The target, single-stranded DNA-binding protein from Cutibacterium avidum: MSANPSNTVVITGRLARDPKVFGNGDGSATVRFTVMADRTYTDKRGVDSDAIPFKTYVASKEVYDKLWGRLHTGDLVTITGALKIDHYIRGGQDVYEPTVEPDRVKFLDSRKIVADRLAARVAAATTAAAAEAELETAV

The starting binder, a nanobody: QVQLQESGGGLVQPGGSLRLSCAASGFTVSNKDMRWYRQAPGEEREFVAFIRSNGRITNYADSVKGRFTISRDNGKNTLYLQMNSLKPEDTAVYFCVADIGFDYQSWGQGTQVTVSS

Predicted structure:
């Protein structure tokens, strides 16, 4: 998909959490995720990054597995896309909610770094599950 | 205020047809991804049909493909589900669903469809 020269956004940052996937029942889905983009400053409340919301429609499980399913918490990426504005009425007020529709994703971490991060998450989850099982049996 | 109101449900014989309508307010249907879901008593909600905001992409559950058609009328701000060749297993409450914002999905109250002889 070629970029629209009138509407292009480029964001570099780390995923705040694993993407949320809302399946349509037929292998297609809406995928949502947030990328934390560092600021050059820290504001008065201690905030030093911006949470950039991304949303895309994925036509099949194959497309999902090849790209969107590879995104995980902490992954460093550059995403090119377009700014979209969701407009709706809430509480009698117009709401204009920006999101980015991603077009291209470039992964900046090496495959080894990504694999190591995933392995650490699995190990931590396994340790937590073992600890919970011991607590339940110790009664 | 976002609202979705389904209508057009009712009792129909097997092989019959119904058209469900979903009148939307508080947003423009042509700007949102929209869906139909259904739920039979004691069952989980089941995906039925999807229409993308651009209107060119539609998807259907295997159980309804070829029999049901999702569409919309942007002038009336209304989503439709045309249901043909209805079967008893299509009996359910049908819900209109819209993806309004990043973390905001709206559901209608539903309309009952009953297919029996």
């Amino acid at each position: 998909m070629s970029a629209n020269p009138s509407n292009t956004v480029v964001i570099t940052g780390r995923l705040a959490r694993d993407p949320k996937v809302f399946g349509n029942g037929d292998g297609s889905a809406t995928v949502r995720f947030t990328v934390m983009a560092d600021r050059t400053y820290t504001d008065k409340r201690g905030v030093d990054s911006d949470a950039i919301p991304f949303k895309t429609y994925v036509a099949s499980k194959e497309v999902y597995d090849k790209l969107w399913g590879r995104l995980h918490t902490g992954d460093l990426v550059t995403i090119t896309g377009a700014l979209k504005i969701d407009h709706y009425i809430r509480g009698g007020q117009d709401v204009y909610e920006p999101t980015v529709e991603p077009d291209r994703v470039k992964f900046l971490d090496s495959r080894k770094i990504v694999a190591d991060r995933l392995a650490a998450r699995v190990a931590a989850a396994t340790t937590a599950a073992a600890a919970e099982a011991e607590l339940e049996t110790a009664v | 205020q976002v609202q979705l109101q389904e209508s057009g449900g009712g009792l129909v014989q097997p092989g019959g047809s119904l058209r469900l309508s979903c009148a939307a307010s508080g947003f423009t249907v042509s700007n949102k991804d929209m869906r139909w879901y259904r739920q039979a008593p004691g069952e989980e909600r089941e995906f039925v049909a999807f229409i993308r905001s651009n209107g060119r992409i539609t998807n259907y559950a295997d159980s309804v493909k070829g029999r049901f058609t999702i569409s919309r009328d942007n002038g009336k701000n209304t989503l439709y589900l045309q249901m043909n060749s209805l079967k008893p297993e299509d009996t359910a409450v049908y819900f209109c669903v819209a993806d309004i914002g990043f973390d905001y999905q709206s559901w209608g109250q539903g309309t009952q469809v009953t297919v029996s002889s």

The site lies mostly on target strands, with aromatic residues (F22, Y57, Y88) among basic (R32, K55, R90) and acidic ones (D86, E97, E101), and extends into a loop around N24. The nanobody meets it with all three CDR loops and part of the framework. Numbering runs sequentially along each chain and follows no antibody scheme. Every structure and binding outcome here is computed by a prediction model, not measured.

## Step 1: K32Y

Engineered into the starting design, our first running best, K32Y is predicted to loosen binding greatly. The binder's K32, in CDR1, forms a salt bridge with target D86. Tyrosine has no charge to offer that partner, which may be why the model can no longer place the binder reliably.

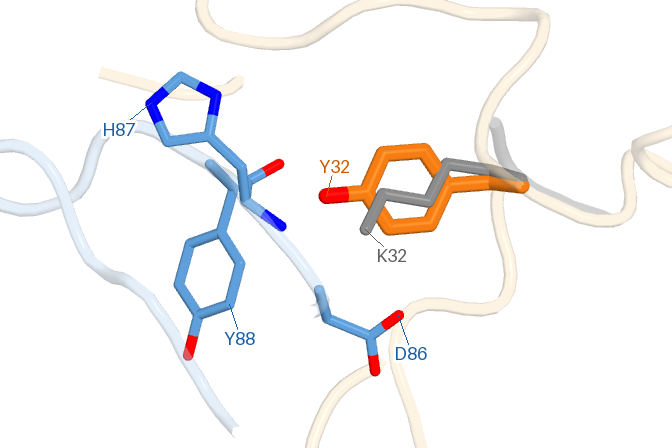
K32Y overlaid on the earlier pose near target D86, H87 and Y88, with the old side chain gray, the new one orange and target residues blue. Dashes in these pictures mark polar contacts in a single prediction; the text counts only contacts that most of the models share.

## Step 2: F50Y

The F50Y variant, set against the running best, is a weaker binder in the prediction. F50, in CDR2, rests against target Y57. Tyrosine keeps the ring and adds a hydroxyl, yet the binding arrangement becomes uncertain. Perhaps this spot has no room for the extra polar group.

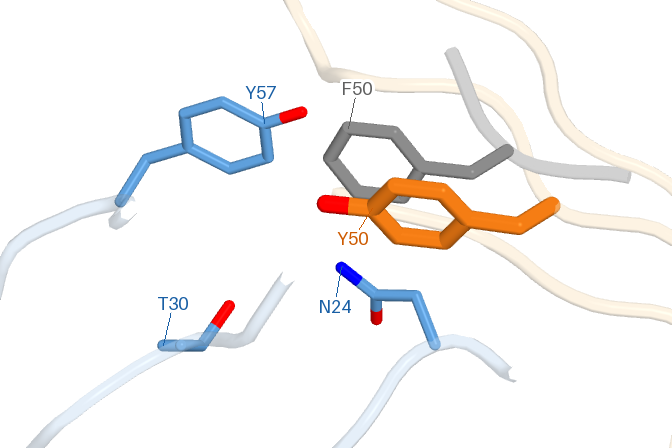
F50Y beside target N24, T30 and Y57.

## Step 3: F102H

F102H, within the binder's CDR3, strongly disfavors modelled binding. F102 lies against target R32, P53 and T99, and makes backbone hydrogen bonds with target R32 and E97. No dependable pose emerges with histidine, whose smaller, more polar ring probably fills this space poorly.

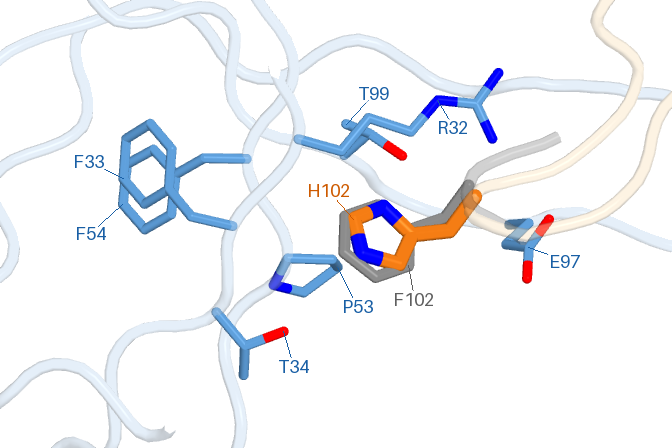
F102H among target R32, F33, T34, P53, F54, E97 and T99.

## Step 4: Y104H

Once Y104H is introduced, the predicted interaction weakens. Y104, also in CDR3, leans on target Y88 and R90, and the variant's placement is unclear. A broad ring suits both an aromatic neighbor and an arginine, and histidine likely offers them too little surface.

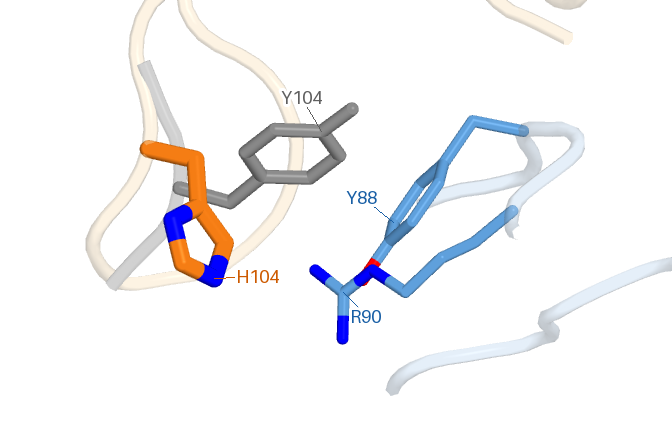
Y104H next to target Y88 and R90.

## Step 5: G101L and Y104F

Relative to the running best, G101L with Y104F seems, in the model, to disfavor complex formation heavily. The binder's G101, in CDR3, only grazes target K55, D86, Y88 and E97. Leucine brings hydrophobic bulk into these largely charged surroundings, while phenylalanine removes the hydroxyl from the ring facing target Y88 and R90. No clear pose results, and either replacement could be responsible.

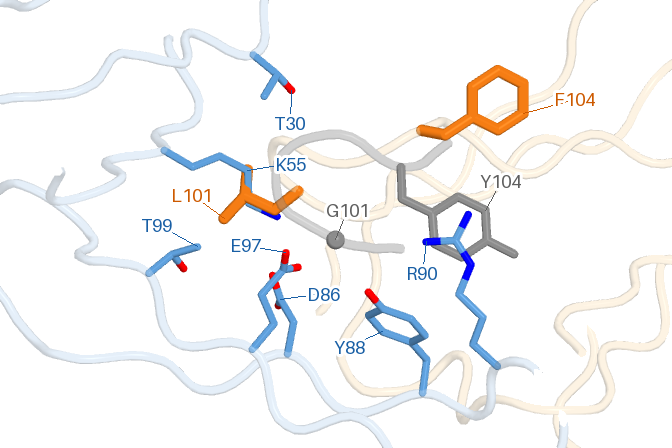
G101L and Y104F overlaid on the earlier pose, with target K55, D86, Y88, R90 and E97 among the residues drawn.

## Step 6: D33K

D33K versus the running best: much weaker predicted binding. The binder's D33, in CDR1, merely brushes target T30, so lost contacts hardly explain why the model cannot settle on a pose. The charge reversal is a likelier cause, since the site already carries positive side chains such as target K55.

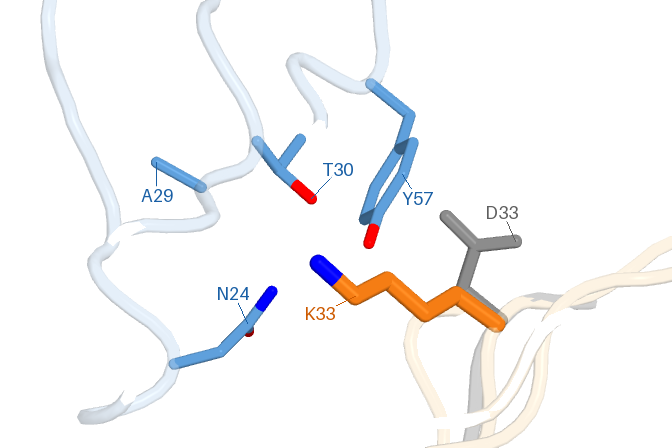
D33K overlaid on the earlier pose near target N24, A29, T30 and Y57.

## Step 7: K32T

Built into the running best, K32T loosens computed binding sharply. Threonine is short and neutral, so it cannot reproduce the salt bridge to target D86, and the pose is again unreliable. With both a large and a small substitute faring badly, lysine's charge and flexible reach appear to matter.

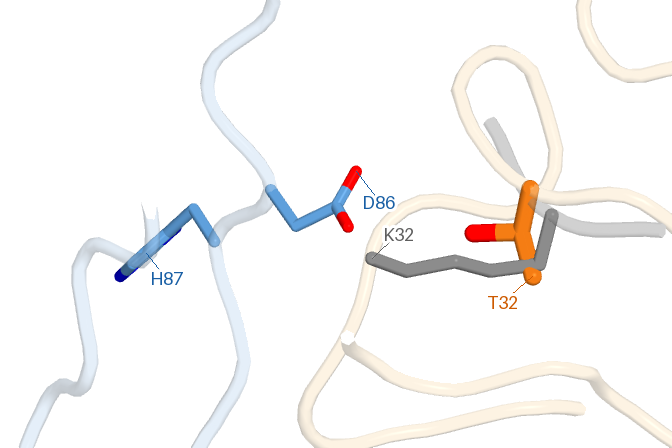
K32T near target D86 and H87.

## Step 8: Y104R

The Y104R variant is expected to be a far weaker binder than the running best. It trades the ring lying on target Y88 and R90 for a flexible, positive side chain, and yields no trustworthy pose. As with histidine, poorer packing is plausible, perhaps now compounded by repulsion from R90.

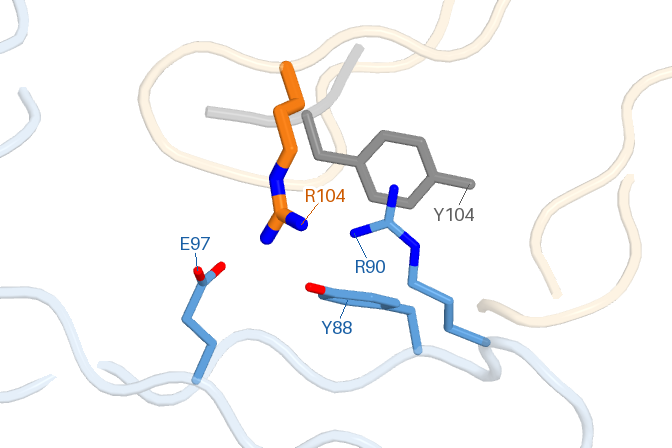
Y104R overlaid on the earlier pose near target Y88, R90 and E97.

## Step 9: F102Y

F102Y has a roughly neutral influence on predicted binding. Tyrosine retains phenylalanine's backbone hydrogen bonds and its packing with target R32, P53 and T99. It also touches target F54 and hydrogen-bonds to the backbone of target F33. These additions bring no evident gain, and the running best keeps F102.

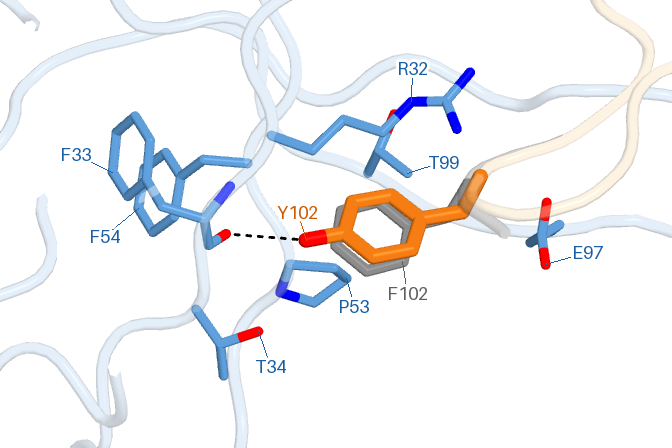
F102Y among target R32, F33, T34, P53, F54, E97 and T99.

## Step 10: G101S

With G101S introduced, the modelled interaction strengthens. Where glycine made only glancing contact, serine sits against target D86 and hydrogen-bonds to target E97. A small hydroxyl seems well matched to this acidic spot. Nearby, the binder's F102 gains packing with target F33 and F54 but loses its backbone bond to E97, and Y104 slips off target R90. G101S joins the running best.

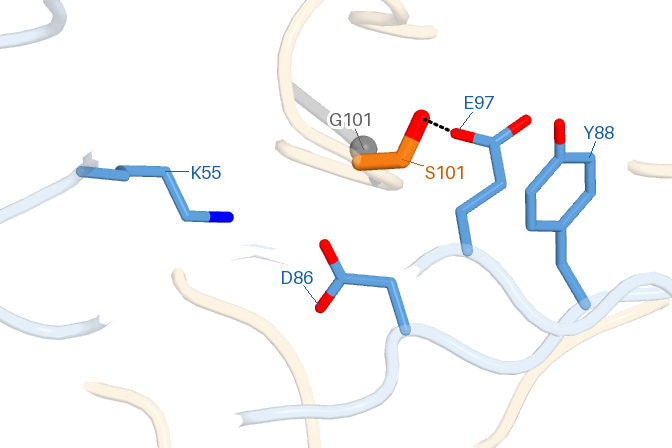
G101S with target K55, D86, Y88 and E97.

## Step 11: F50I

Relative to the running best, F50I appears to disfavor the predicted complex. F50 by now contacts target N24 and Y57, which isoleucine scarcely reaches. The binder's I57 also loses its packing on target Y57, and N59 its hydrogen bond to target S28, although F27 gains contact with target Y88. Taken with F50Y, this suggests that the position suits a flat, wholly nonpolar ring.

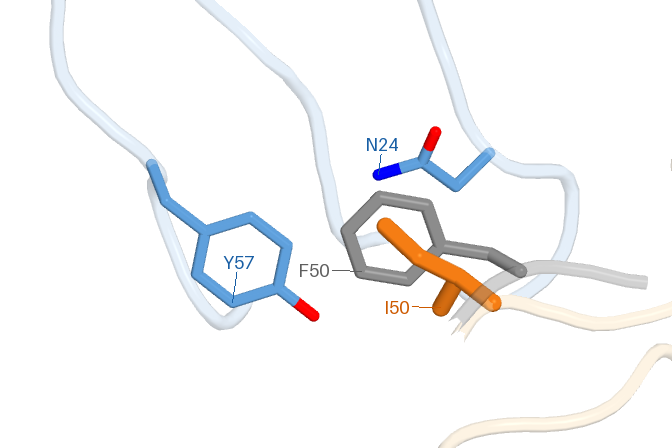
F50I beside target N24 and Y57.

## Step 12: D99E and Q105D

D99E plus Q105D versus the running best: stronger predicted binding. In CDR3, D99 only skims target T30, and Q105 has no lasting contact. The longer E99 lies along target R32 and forms salt bridges with it and with target K55, while D105 also pairs with R32. Acids plausibly suit this basic patch, though we cannot divide the credit between them. Both are carried forward.

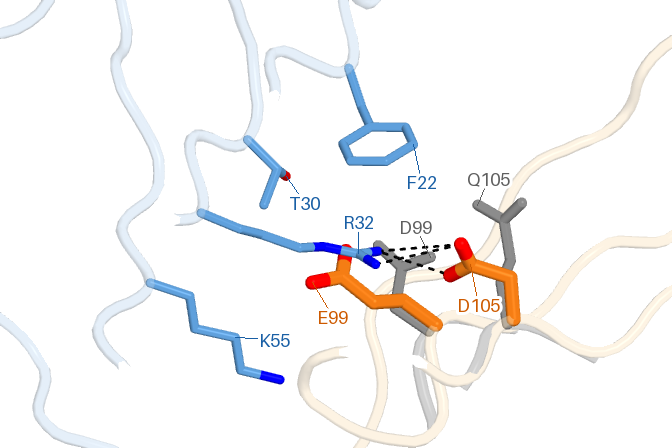
D99E and Q105D with target F22, T30, R32 and K55.

## Step 13: G26S and R35M

Engineered together into the running best, G26S and R35M are predicted to loosen binding severely. Both lie in CDR1: G26 makes a backbone-to-backbone hydrogen bond with target I89, and R35 hydrogen-bonds to target N24 and T30. Serine may strain the backbone, and methionine lacks arginine's hydrogen-bond donors. The pose is left unresolved, as is each replacement's share of the loss.

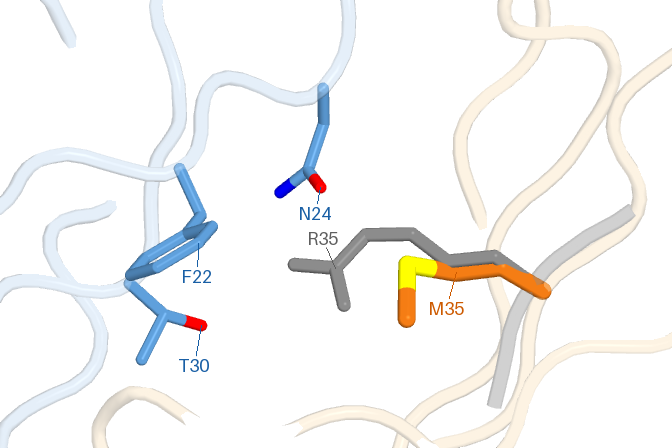
R35M overlaid on the earlier pose near target F22, N24 and T30.

## Step 14: D33N and R35T

The variant with D33N and R35T, set against the running best, is a much weaker binder in the model, with no convincing pose. Asparagine removes the charge from a residue that hardly meets target T30, and threonine is probably too short for arginine's bonds to target N24 and T30. R35 is common to this pair and the previous one, which casts suspicion on its loss without isolating it.

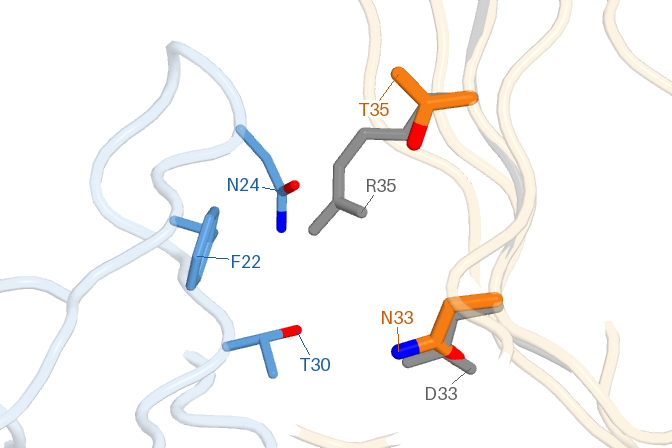
R35T and D33N overlaid on the earlier pose near target F22, N24 and T30.

## Step 15: D33E

D33E, within CDR1, favors computed binding. Glutamate keeps the charge and extends it by a methylene, turning a faint contact with target T30 into a salt bridge with target K55. This pairing would also explain the poor result for lysine here. D33E enters the running best.

Other contacts shift too. The binder's R35 bonds to the backbone of target F22, F50 meets target T30, and R52 bridges to target E101. Meanwhile the binder's F47, N59 and F102 lose packing with target G25, D26 and T99, respectively.

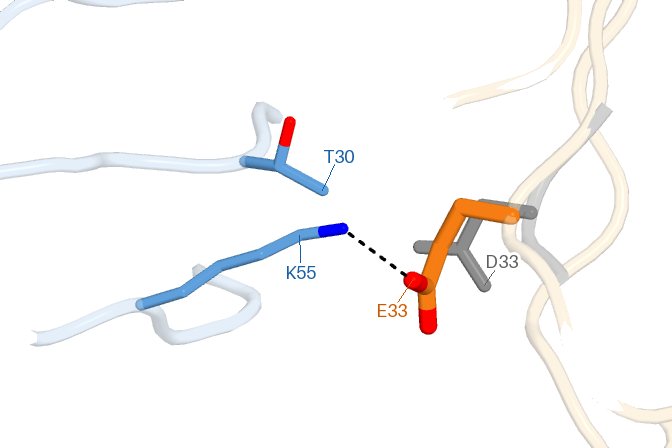
D33E with target T30 and K55.

## Step 16: G26Q

Once G26Q is introduced, the predicted interaction weakens greatly, and the binder has no well-defined placement. The bond from G26 to target I89 uses only backbone atoms, which glutamine also has. Glycine may therefore be supplying a backbone shape or close approach that a side chain obstructs.

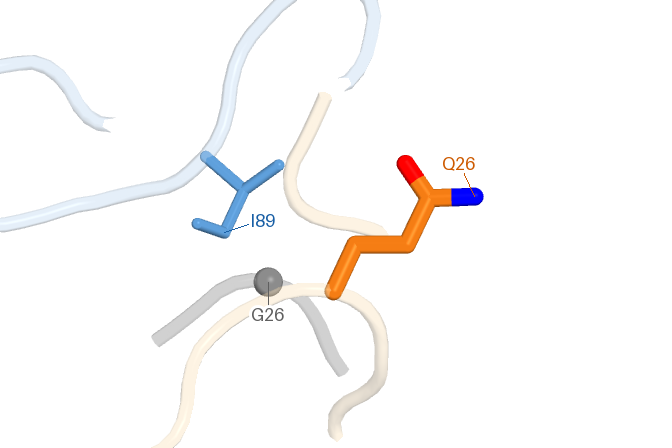
G26Q overlaid on the earlier pose beside target I89.

## Step 17: F102Y

Relative to the present running best, F102Y seems to disfavor complex formation in the prediction. Tyrosine preserves the backbone bond to target R32 and the packing with target R32, F33, P53 and F54. It adds contact with target T99 and hydrogen bonds to target T34 and the F33 backbone. The contacts do not explain the decline. The same replacement was neutral in step 9, so its effect appears to depend on the rest of the binder.

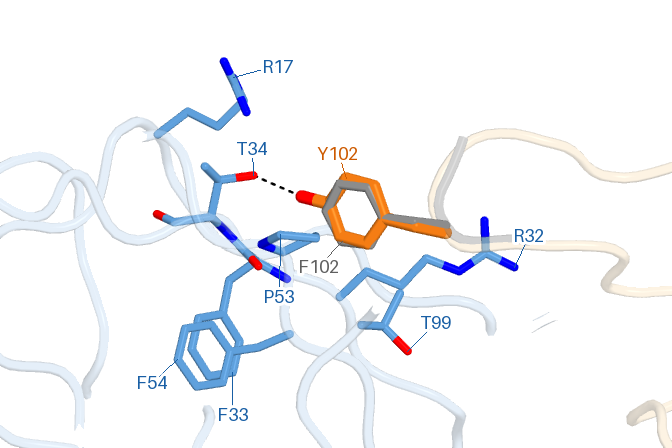
F102Y among target R17, R32, F33, T34, P53, F54 and T99.

## Step 18: I100N and F102V

I100N plus F102V versus the running best: far weaker predicted binding. I100, in CDR3, presses on target Y88, and F102 occupies the space by target R32, F33, P53 and F54. Polar asparagine and small valine each reduce the hydrophobic surface on offer. No reliable pose is found, and the two effects cannot be separated.

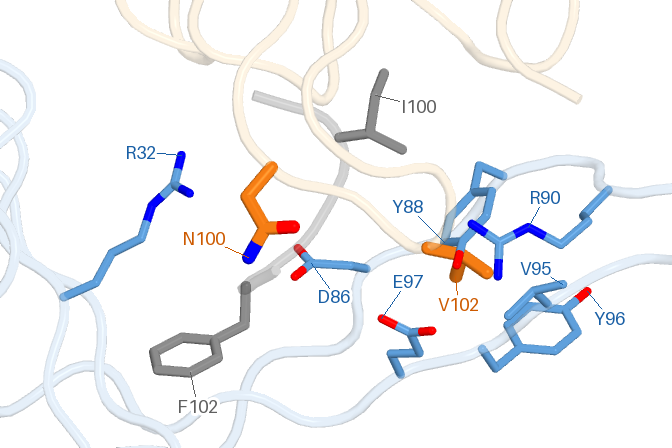
F102V and I100N overlaid on the earlier pose, with target R32, D86, Y88, R90 and E97 among the residues drawn.

## The overall best and what the predictions favor

The overall best comes from step 15 and carries D33E, D99E, G101S and Q105D. It has a confidently modelled interface and is predicted to bind far better than the start.

Its sequence: QVQLQESGGGLVQPGGSLRLSCAASGFTVSNKEMRWYRQAPGEEREFVAFIRSNGRITNYADSVKGRFTISRDNGKNTLYLQMNSLKPEDTAVYFCVAEISFDYDSWGQGTQVTVSS

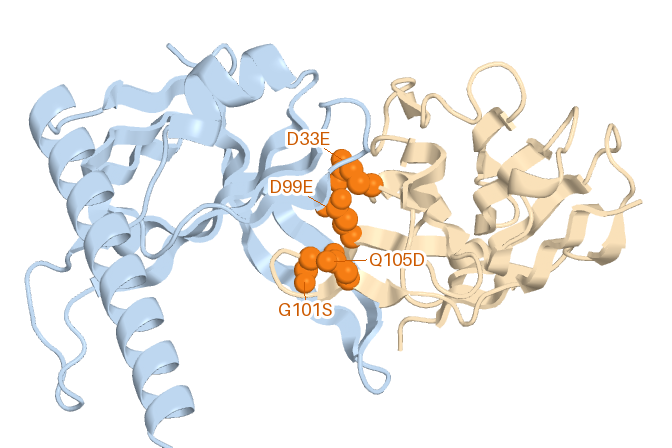
The whole final complex, with the target pale blue, the binder pale orange and side chains that differ from the start as orange spheres.

The predictions favor acidic side chains facing the target's R32 and K55, supplied by the binder's E33, E99 and D105, and a small hydrogen-bonding residue, the binder's S101, facing target D86 and E97. These all occupy positions that initially made little or no contact.

They also favor keeping the established anchors. Phenylalanine suits binder position 50, against target Y57, and position 102, against target R32, F33, P53 and F54. Tyrosine suits 104, against target Y88 and R90. The binder's G26 should stay beside target I89, and so should lysine at binder position 32, whose final hydrogen bond is to the backbone of target H87. The binder's R35 and I100 look worth keeping, though each is only replaced as part of a pair.

What to avoid, on these predictions, is positive charge at binder position 33 or 104, a side chain at 26, a neutral residue at 32, and smaller or more polar substitutes for the rings, even when they add hydrogen bonds.